# Substitutions in an antibody Fv directed at a Gualtarvirus phage protein

The target is a phage protein from Gualtarvirus.

Target sequence: MYAYAVVYKDKDGYVEYVKNPDTDSYMLYDNNQTAQKAVSFIKEYYKNLLKPKVITKRRFFKKEIIYERIPDVLRNQYKNILNTITVKKVSIL

Starting Fv, numbered sequentially along each chain: VH: EVQLVESGGGLVQPKGSLKLSCAASGFAFRFYAMNWVRQAPGKGLEWVARISPEVNSYATYYADSVKDRFTISRDDSQSMLYLQMNNLKTEDTAMYYCVRFDAIIGIPGSGKYFDYWGQGTLVTVSA VL: DIQMTQSTSSLSASLGDRVTISCRASQDVSNYLNWYQQKPDGTVKVLIYYASSLQSGVPSRFSGSGSGTDYSLTISNLEQEDIATYFCQQSKKIPYTFGGGTKLEIK

Structure prediction before any mutation:
């Protein structure tokens, strides 16, 4: 019996299985098409996380525009996930 | 800048209905689970409902106190969150907050928490 | 359901003090424990998530600790802007539940 898992490679090249944060369960699917849709969704999610943010703060009646970027460690982690995320066919016995 | 703006609160009689709205901006709304949290006057915070993003089939979850009376829904194309409240009771009187649920998909230990809160909309259920 | 208890409902302290707010869960929450600040005007923001992780933009004088069922929020070098009610909340399982809150006042 097989399922289709969403996976990525960590910084050392080992396969990591993606969990759904809503359910704390592994993202496993009955068919490849559904798993590929999940991968595409997660790719767009990580592309969006990598976009720099513009924020405006007000201090003593003064307006500041600040460009907020995520820390380099997280950015590299997100890029790695984006570049390696894929579907893996796995045995479920 | 992330913003969540609630509307639709007001005064309503018991057994009445209201629909709350939350306009989201400054983030890609479709990727996030969204919630309602309420606070009765002078009381603490109570989680009310959650709706998951599309990748989780928009699954919905409710507190027992509101189940079968409240319906959470979303419109990702308009970045809107809704709460349809039916058969309202006096104990539903509260400030209702729209809140974003943050957990990074695919990163273990990212946490699960309400990272952005709206200012709230007041619902008063009184005869 | 997981019940969250903040045994201290009100706390008074002086500027510059260190204060600690305790939170106990009725069962293990595996560090899925968050701290929120509600200002007197009703605005709410997260301070700490996953027991000890500091939210971006929150001053480092806020820190979280604990594990299992017992958790704490510590505010060092108390400032006037820290007048607020502080809530713990578990996110291990639905229904997500909050502590009763601890109102902090500066004397």
């Amino acid at each position: 019996m097989y399922a289709y898992a969403v996976v990525y490679k960590d910084k050392d090249g080992y396969v990591e299985y993606v969990k759904n944060p809503d359910t704390d369960s592994y993202m496993l699917y009955d068919n490849n098409q559904t798993a590929q849709k999940a991968v595409s969704f997660i790719k767009e999610y990580y592309k969006n996380l990598l976009k720099p943010k513009v924020i405006t703060k007000r201090r003593f009646f003064k307006k500041e525009i600040i460009y907020e970027r995520i820390p380099d460690v997280l950015r590299n982690q997100y890029k790695n996930i984006l570049n390696t995320i894929t579907v893996k066919k796995v045995s479920i016995l | 800048e992330v913003q969540l703006v609630e509307s639709g609160g007001g005064l309503v009689q018991p057994k009445g209905s209201l629909k709350l709205s939350c306009a989201a901006s400054g983030f890609a709304f479709r990727f996030y689970a969204m919630n309602w949290v309420r606070q009765a006057p002078g009381k603490g915070l109570e989680w009310v409902a959650r709706i998951s993003p599309e990748v989780n089939s928009y699954a919905t979850y409710y507190a027992d106190s509101v189940k079968d009376r409240f319906t959470i829904s979303r419109d990702d194309s308009q970045s809107m969150l809704y709460l349809q409240m039916n058969n309202l009771k006096t104990e539903d009187t509260a400030m209702y907050y729209c809140v974003r649920f943050d957990a990074i998909i695919g990163i273990p230990g990212s946490g699960k928490y309400f990272d952005y809160w709206g200012q709230g909309t007041l619902v008063t259920v009184s005869a | 359901d997981i019940q969250m208890t903040q045994s201290t409902s009100s706390l008074s302290a002086s500027l510059g003090d260190r204060v600690t707010i305790s939170c106990r869960a009725s069962q293990d929450v595996s560090n899925y424990l968050n701290w929120y600040q509600q200002k007197p005007d009703g605005t709410v923001k997260v301070l700490i998530y996953y027991a000890s992780s500091l939210q971006s933009g929150v001053p480092s004088r806020f820190s979280g600790s604990g594990s299992g069922t017992d958790y704490s929020l510590t505010i060092s070098n108390l400032e006037q802007e820290d007048i607020a009610t502080y809530f713990c909340q578990q996110s291990k399982k639905i229904p997500y539940t909050f502590g009763g809150g601890t109102k902090l006042e500066i004397k």

All structures and binding changes described here are computational predictions, not experimental observations.

## Heavy-chain CDR1 and CDR3

The first variant carries heavy-chain F31W, replacing a phenylalanine that rests against target Phe41, Glu44, Tyr45 and Asn48. It ranks worse than the starting design, which remains the reference. Tryptophan keeps only the Phe41 contact and the pose shifts, suggesting that the larger ring fits this helical surface poorly.

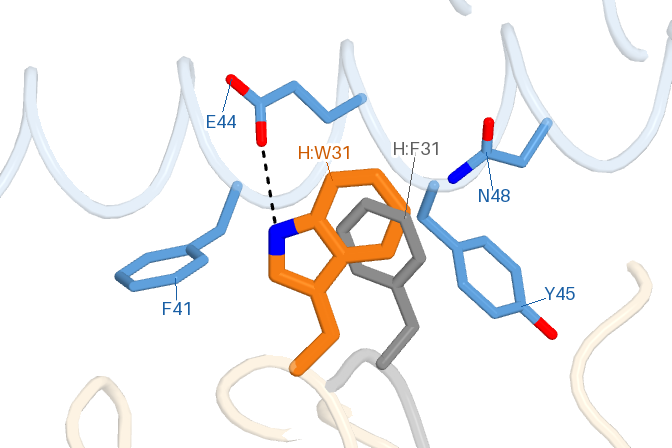
Heavy-chain F31W, with the old side chain in gray, the new one in orange, and target Phe41, Glu44, Tyr45 and Asn48 in blue. The close-ups each come from a single predicted structure, whose polar contacts are dashed; a bond that most other predictions lack is treated as absent in the text.

Heavy-chain A28L+I105Q changes an alanine that grazes target Asn48 and an isoleucine that contacts target Pro21, Ile42 and Tyr45, with backbone hydrogen bonds to Tyr45 and Tyr46. The pair is predicted to be deleterious. Leu28 meets Asn48 more fully, but Gln105 only skims Val18, Lys19 and Pro21. Placing a polar amide in a largely hydrophobic site is the likely cost.

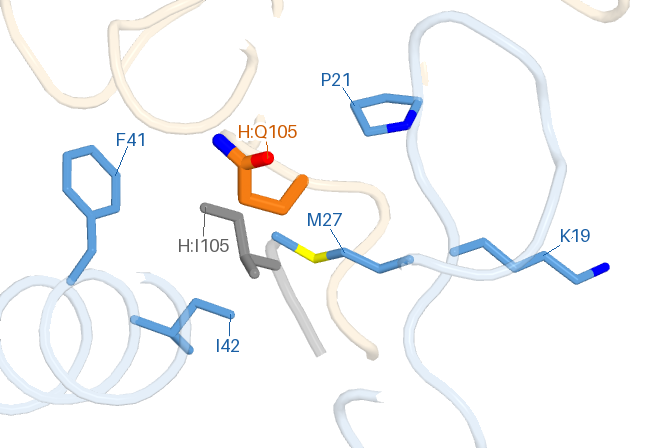
Heavy-chain I105Q near target Pro21, Phe41 and Ile42, with the old binder overlaid on the new pose.

Heavy-chain P108V replaces a proline in marginal contact with target Tyr8. The variant ranks about the same and is not kept. Valine reaches target Ile81, but heavy-chain Ala103 and Ile105 lose contact with target Pro21, so gains and losses may cancel.

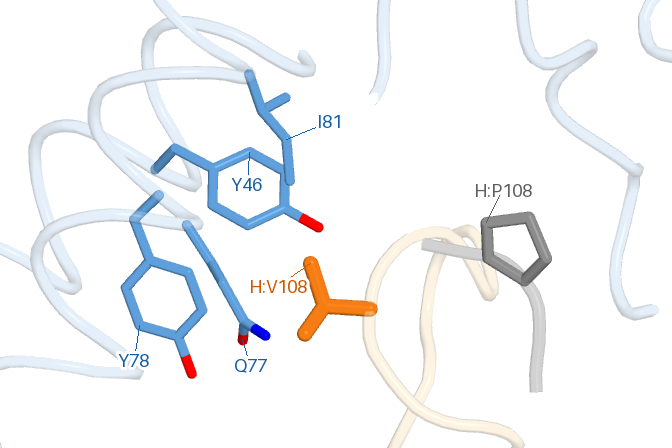
Heavy-chain P108V near target Gln77, Tyr78 and Ile81, with the old binder overlaid on the new pose.

Heavy-chain I104G removes a side chain that leans on target Tyr46. This variant is predicted to bind worse. Glycine makes only a glancing contact with target Tyr45, and probably both gives up buried surface and loosens the loop.

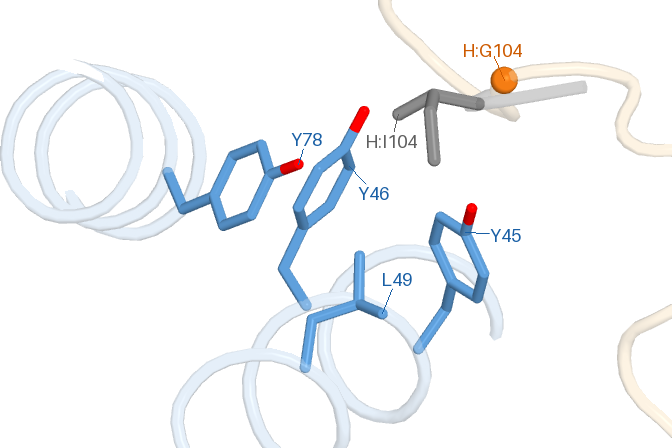
Heavy-chain I104G with target Tyr45, Tyr46, Leu49 and Tyr78.

## Heavy-chain CDR2 and the surrounding loops

In heavy-chain V55Y+I105V, the original valine touches target Ala38 and Phe41, and the isoleucine touches Pro21, Ile42 and Tyr45. The combination is predicted to be neutral, leaving the reference unchanged. Tyr55 contacts target Pro21, Met27 and Phe41, while Val105 keeps Pro21 and Ile42, adds Val18 and loses Tyr45. Valine may preserve enough hydrophobic character, although the two substitutions could also offset each other.

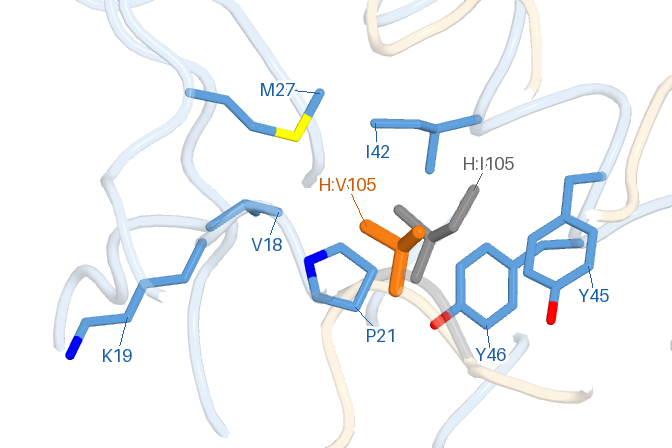
Heavy-chain I105V among target Val18, Pro21, Ile42, Tyr45 and Tyr46.

Heavy-chain N56L replaces an asparagine that hydrogen-bonds to target Asn20 and Asp22. The variant ranks better and becomes the reference. Leucine lies against target Asn20, Pro21 and Met27, and heavy-chain Tyr61 gains contact with Asp22. Covering the nonpolar parts of this target loop is plausibly worth more than hydrogen bonds for which water competes.

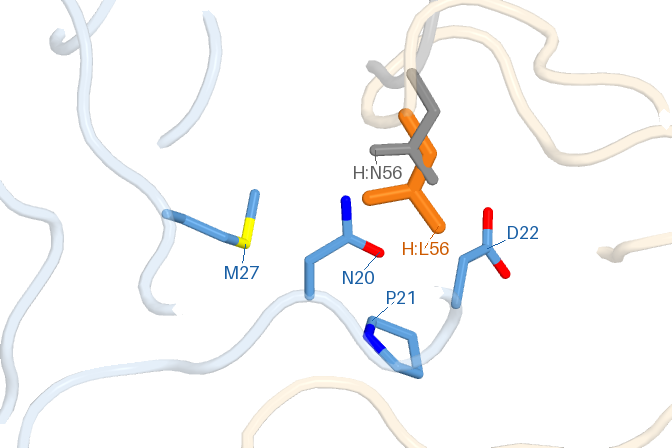
Heavy-chain N56L with target Asn20, Pro21, Asp22 and Met27.

On the Leu56 background, heavy-chain A28W+P108Y enlarges two residues that lightly touch target Asn48 and Tyr8, respectively. The pair is predicted to be harmful. Trp28 engages Asn48, and Tyr108 engages target Tyr8, Gln77 and Ile81. However, the pose shifts, separating heavy-chain Phe31 from Asn48 and heavy-chain Ile104 from target Tyr78. The added bulk seems to win peripheral contacts at the expense of established ones.

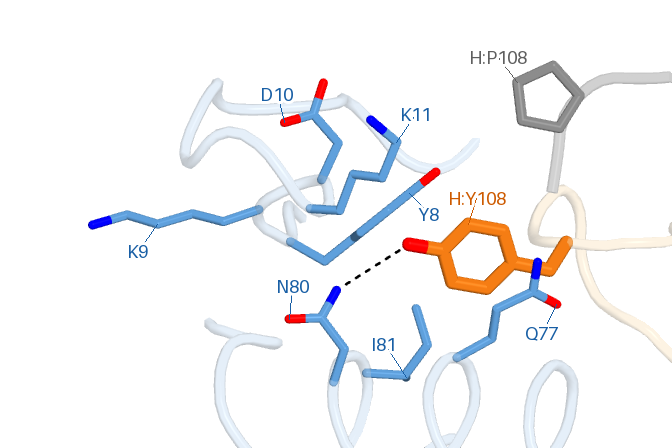
Heavy-chain P108Y near target Tyr8, Gln77 and Ile81, with the old binder overlaid on the new pose.

Heavy-chain Y32F+E54G alters a tyrosine that brushes target Asn48 and Leu49 and a glutamate that brushes target Phe41. The variant ranks far worse. Neither new residue holds a consistent target contact, but losing such light interactions does not explain so large a drop.

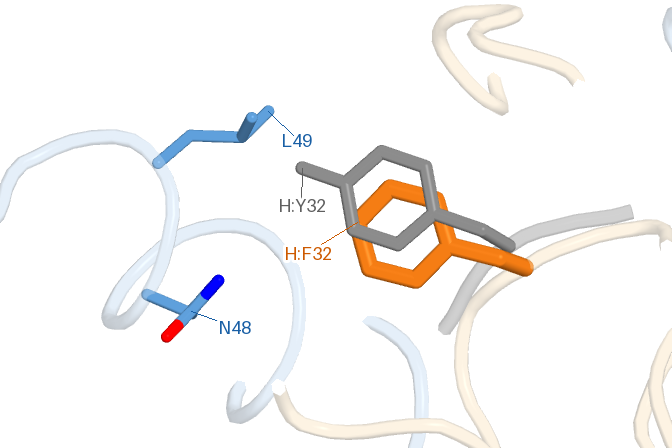
Heavy-chain Y32F beside target Asn48 and Leu49.

Heavy-chain L56N + light-chain S53N exchanges the leucine covering target Asn20, Pro21 and Met27, along with a serine that has no stable target contact. Predicted binding is worse. Asn56 hydrogen-bonds to Asn20 but no longer covers Pro21 or Met27, and light-chain Asn53 remains disengaged. Given the earlier result for N56L alone, losing the leucine is the probable cause.

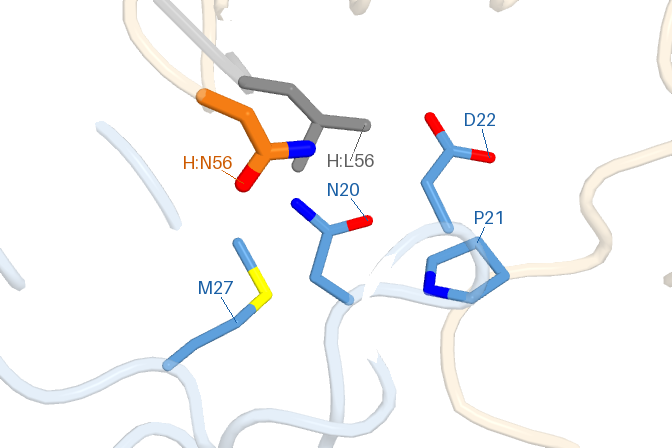
Heavy-chain L56N with target Asn20, Pro21, Asp22 and Met27.

## Contacts with the target helices

Heavy-chain F31W+I104N replaces the phenylalanine on target Phe41, Glu44, Tyr45 and Asn48, and an isoleucine that now touches target Tyr45 and Tyr78. The variant is predicted to bind far worse. Trp31 loses Tyr45, as does heavy-chain Ile105, and Asn104 finds no lasting partner. Both substitutions may contribute by uncovering this tyrosine.

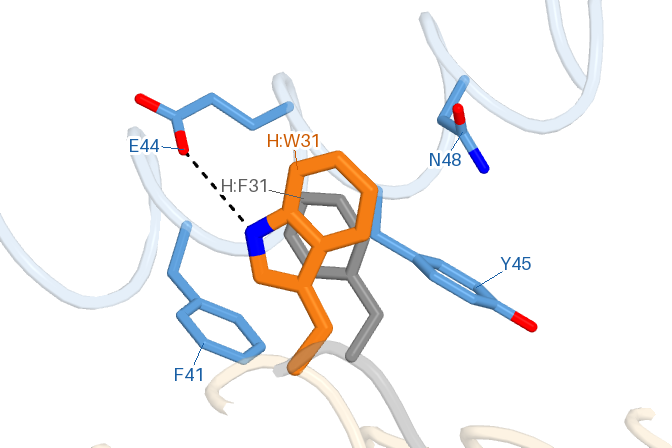
Heavy-chain F31W with target Phe41, Glu44, Tyr45 and Asn48.

Heavy-chain I107L moves the branch point of a side chain that contacts target Gln77, Tyr78 and Ile81. The substitution is predicted to be harmless, with no clear gain, and the reference stands. Leucine touches the same residues, suggesting that this patch accepts either aliphatic shape.

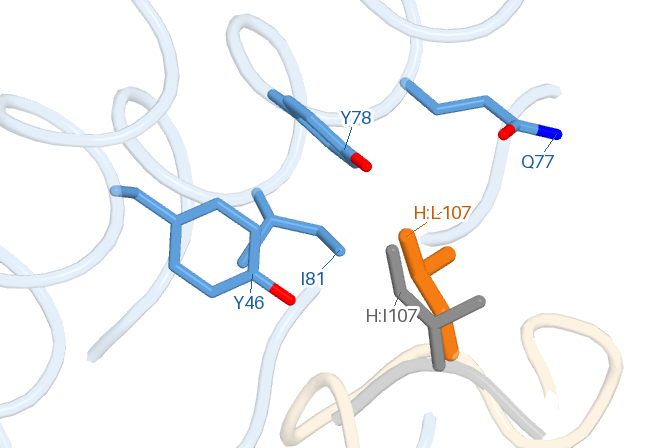
Heavy-chain I107L with target Tyr46, Gln77, Tyr78 and Ile81.

Heavy-chain I104H+I107L pairs that substitution with replacement of the isoleucine on target Tyr45 and Tyr78. Together they are predicted to be beneficial, and both join Leu56 in the reference. His104 sits against Tyr78, hydrogen-bonds to it and makes a backbone hydrogen bond with target Tyr46, while Leu107 adds Tyr46 to its contacts. Because I107L alone is neutral, the gain probably depends on histidine, perhaps in concert with leucine. An imidazole ring can offer tyrosines both a flat surface and a polar partner.

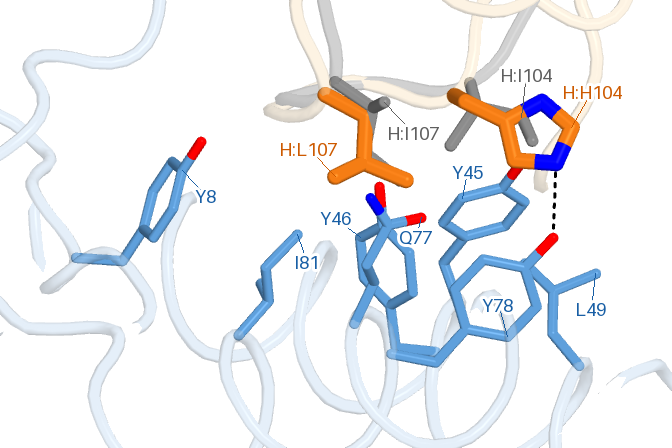
Heavy-chain I104H+I107L among target Tyr45, Tyr46, Gln77, Tyr78 and Ile81.

## The target loop around Pro21 and the nearby tyrosines

Heavy-chain S52K replaces a serine that hydrogen-bonds to target Asp22. The variant ranks far worse. Lysine forms a salt bridge with Asp22 and a hydrogen bond with target Asn20, yet heavy-chain Leu56 loses target Pro21, heavy-chain Tyr61 loses its hydrogen bond to Asp22, and heavy-chain Phe31 loses target Asn48. The long side chain may crowd its neighbors, and the cost of desolvating its charge may outweigh the ion pair.

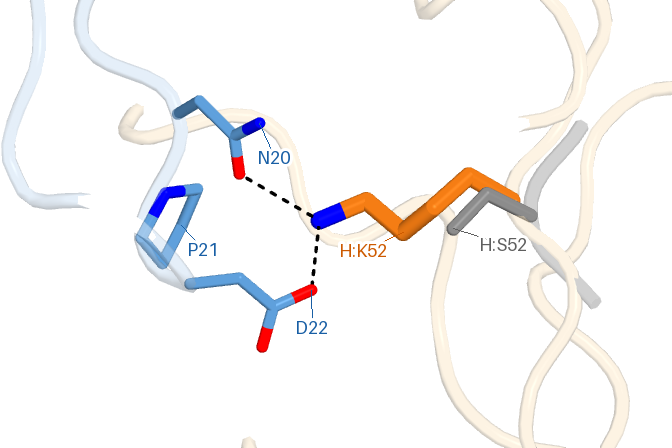
Heavy-chain S52K with target Asn20, Pro21 and Asp22.

Heavy-chain L56N+L107I restores two starting residues, removing one leucine from target Asn20 and Pro21 and another from Tyr46, Gln77, Tyr78 and Ile81. The pair is predicted to be strongly deleterious. Asn56 only grazes the target loop, Ile107 keeps just Tyr46 and Tyr78, and heavy-chain His104 no longer rests against Tyr78. Losing Leu56 likely explains part of the drop, and Leu107 may matter more once histidine is present.

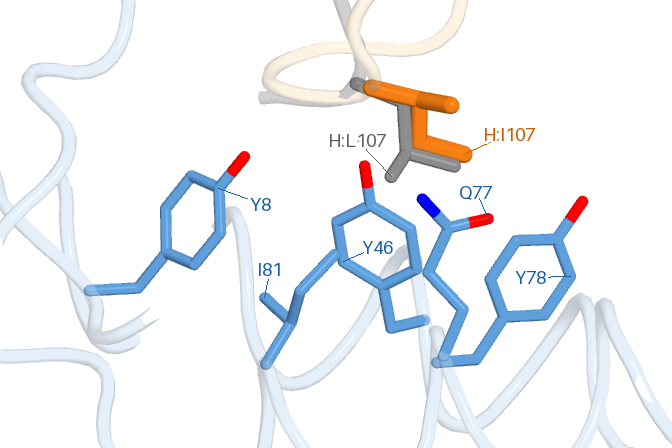
Heavy-chain L107I among target Tyr46, Gln77, Tyr78 and Ile81.

Heavy-chain Y32N replaces a tyrosine that, in this reference, lies against target Tyr45. The variant is predicted to bind worse. Asparagine makes no persistent target contact, and heavy-chain Asp102 loses a hydrogen bond to Tyr45, although heavy-chain His104 gains one. Since the variant containing Y32F also falls in rank, both the ring and the hydroxyl may help to organize this region.

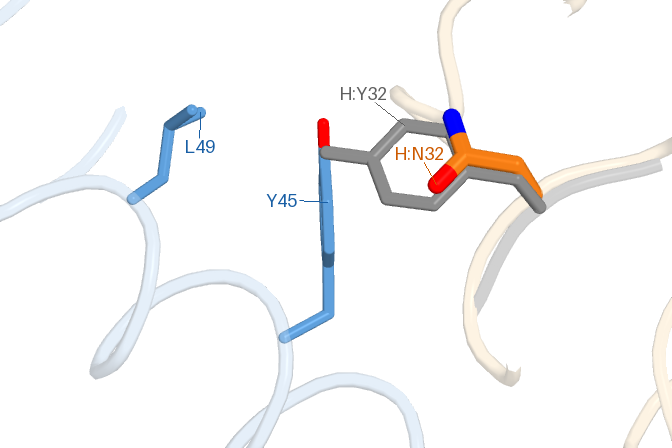
Heavy-chain Y32N beside target Tyr45 and Leu49.

Heavy-chain D102N + light-chain Y96L changes the aspartate hydrogen-bonded to target Tyr45 and a tyrosine without a stable target contact. The pair is predicted to be helpful, and both substitutions enter the reference. Asn102 only brushes Tyr45 and light-chain Leu96 stays clear of the target, but heavy-chain His104 gains a hydrogen bond to Tyr45 and contact with target Leu49. The benefit may be indirect, through repositioning of the histidine, and cannot be assigned to either substitution alone.

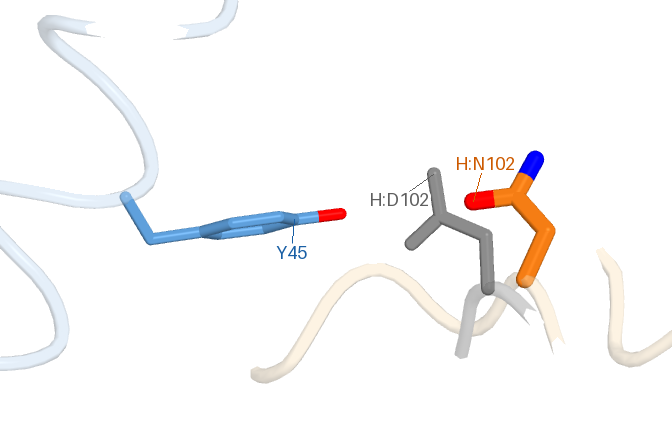
Heavy-chain D102N beside target Tyr45.

Heavy-chain L56N+H104I removes the leucine on target Asn20, Pro21 and Met27, and the histidine that hydrogen-bonds to target Tyr45 and Tyr78 and touches Leu49. The variant ranks worse and is set aside. Asn56 engages only Asn20, while Ile104 contacts Tyr45 and Tyr46 but cannot form side-chain hydrogen bonds. Losses at both sites probably contribute.

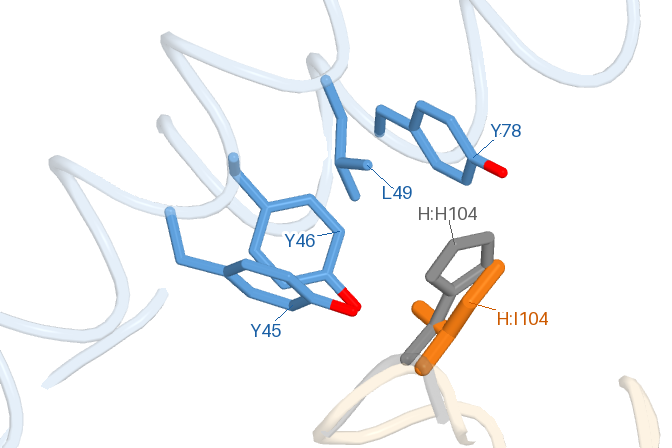
Heavy-chain H104I with target Tyr45, Tyr46, Leu49 and Tyr78.

## The whole interface

The best design carries heavy-chain N56L+D102N+I104H+I107L and light-chain Y96L. It ranks far better than the starting design, and its interface is predicted with confidence.

Final Fv: VH: EVQLVESGGGLVQPKGSLKLSCAASGFAFRFYAMNWVRQAPGKGLEWVARISPEVLSYATYYADSVKDRFTISRDDSQSMLYLQMNNLKTEDTAMYYCVRFNAHIGLPGSGKYFDYWGQGTLVTVSA VL: DIQMTQSTSSLSASLGDRVTISCRASQDVSNYLNWYQQKPDGTVKVLIYYASSLQSGVPSRFSGSGSGTDYSLTISNLEQEDIATYFCQQSKKIPLTFGGGTKLEIK

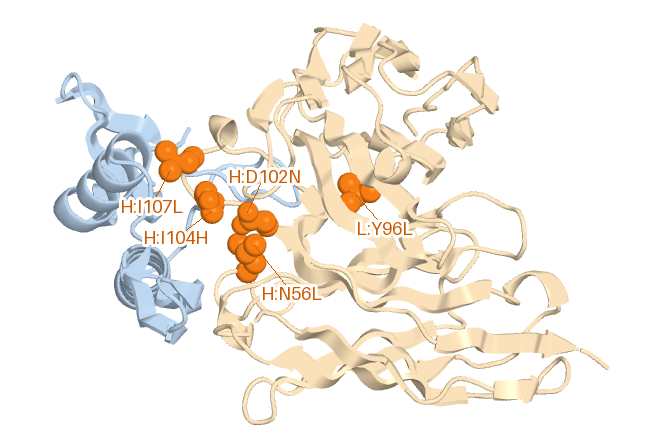
The final complex, with the target in pale blue, the binder in pale orange, and side chains that differ from the start as orange spheres.

The predictions favor a binder that covers the target's Pro21 loop and tyrosine-rich helices, mainly through the heavy chain. At the loop, they prefer leucine to asparagine at heavy-chain position 56, against target Asn20, Pro21 and Met27. Target Asp22 is met by a salt bridge from heavy-chain Arg50 and by contacts from heavy-chain Tyr61 and light-chain Ile94.

Along the helices, the favored heavy-chain residues are aromatic Phe31 and Tyr32 around target Tyr45, with Val55 on target Ala38 and Phe41. Heavy-chain position 104 is best served by histidine, a ring that can hydrogen-bond to target Tyr45 and Tyr78. Aliphatic side chains suit heavy-chain position 105, on target Pro21 and Ile42, and position 107, on target Tyr46, Tyr78 and Ile81. Heavy-chain Asn102 and light-chain Leu96 are supported only as a pair.

In the heavy chain, the predictions disfavor tryptophan at 31, asparagine at 32, lysine in place of the small serine at 52, and glycine at 104. Combined substitutions argue, less specifically, against polar amides at 104 or 105, large rings at 28 and 108 together, and Y32F+E54G. A new contact, even a salt bridge, is no assurance of better predicted binding when it disturbs the packing around it.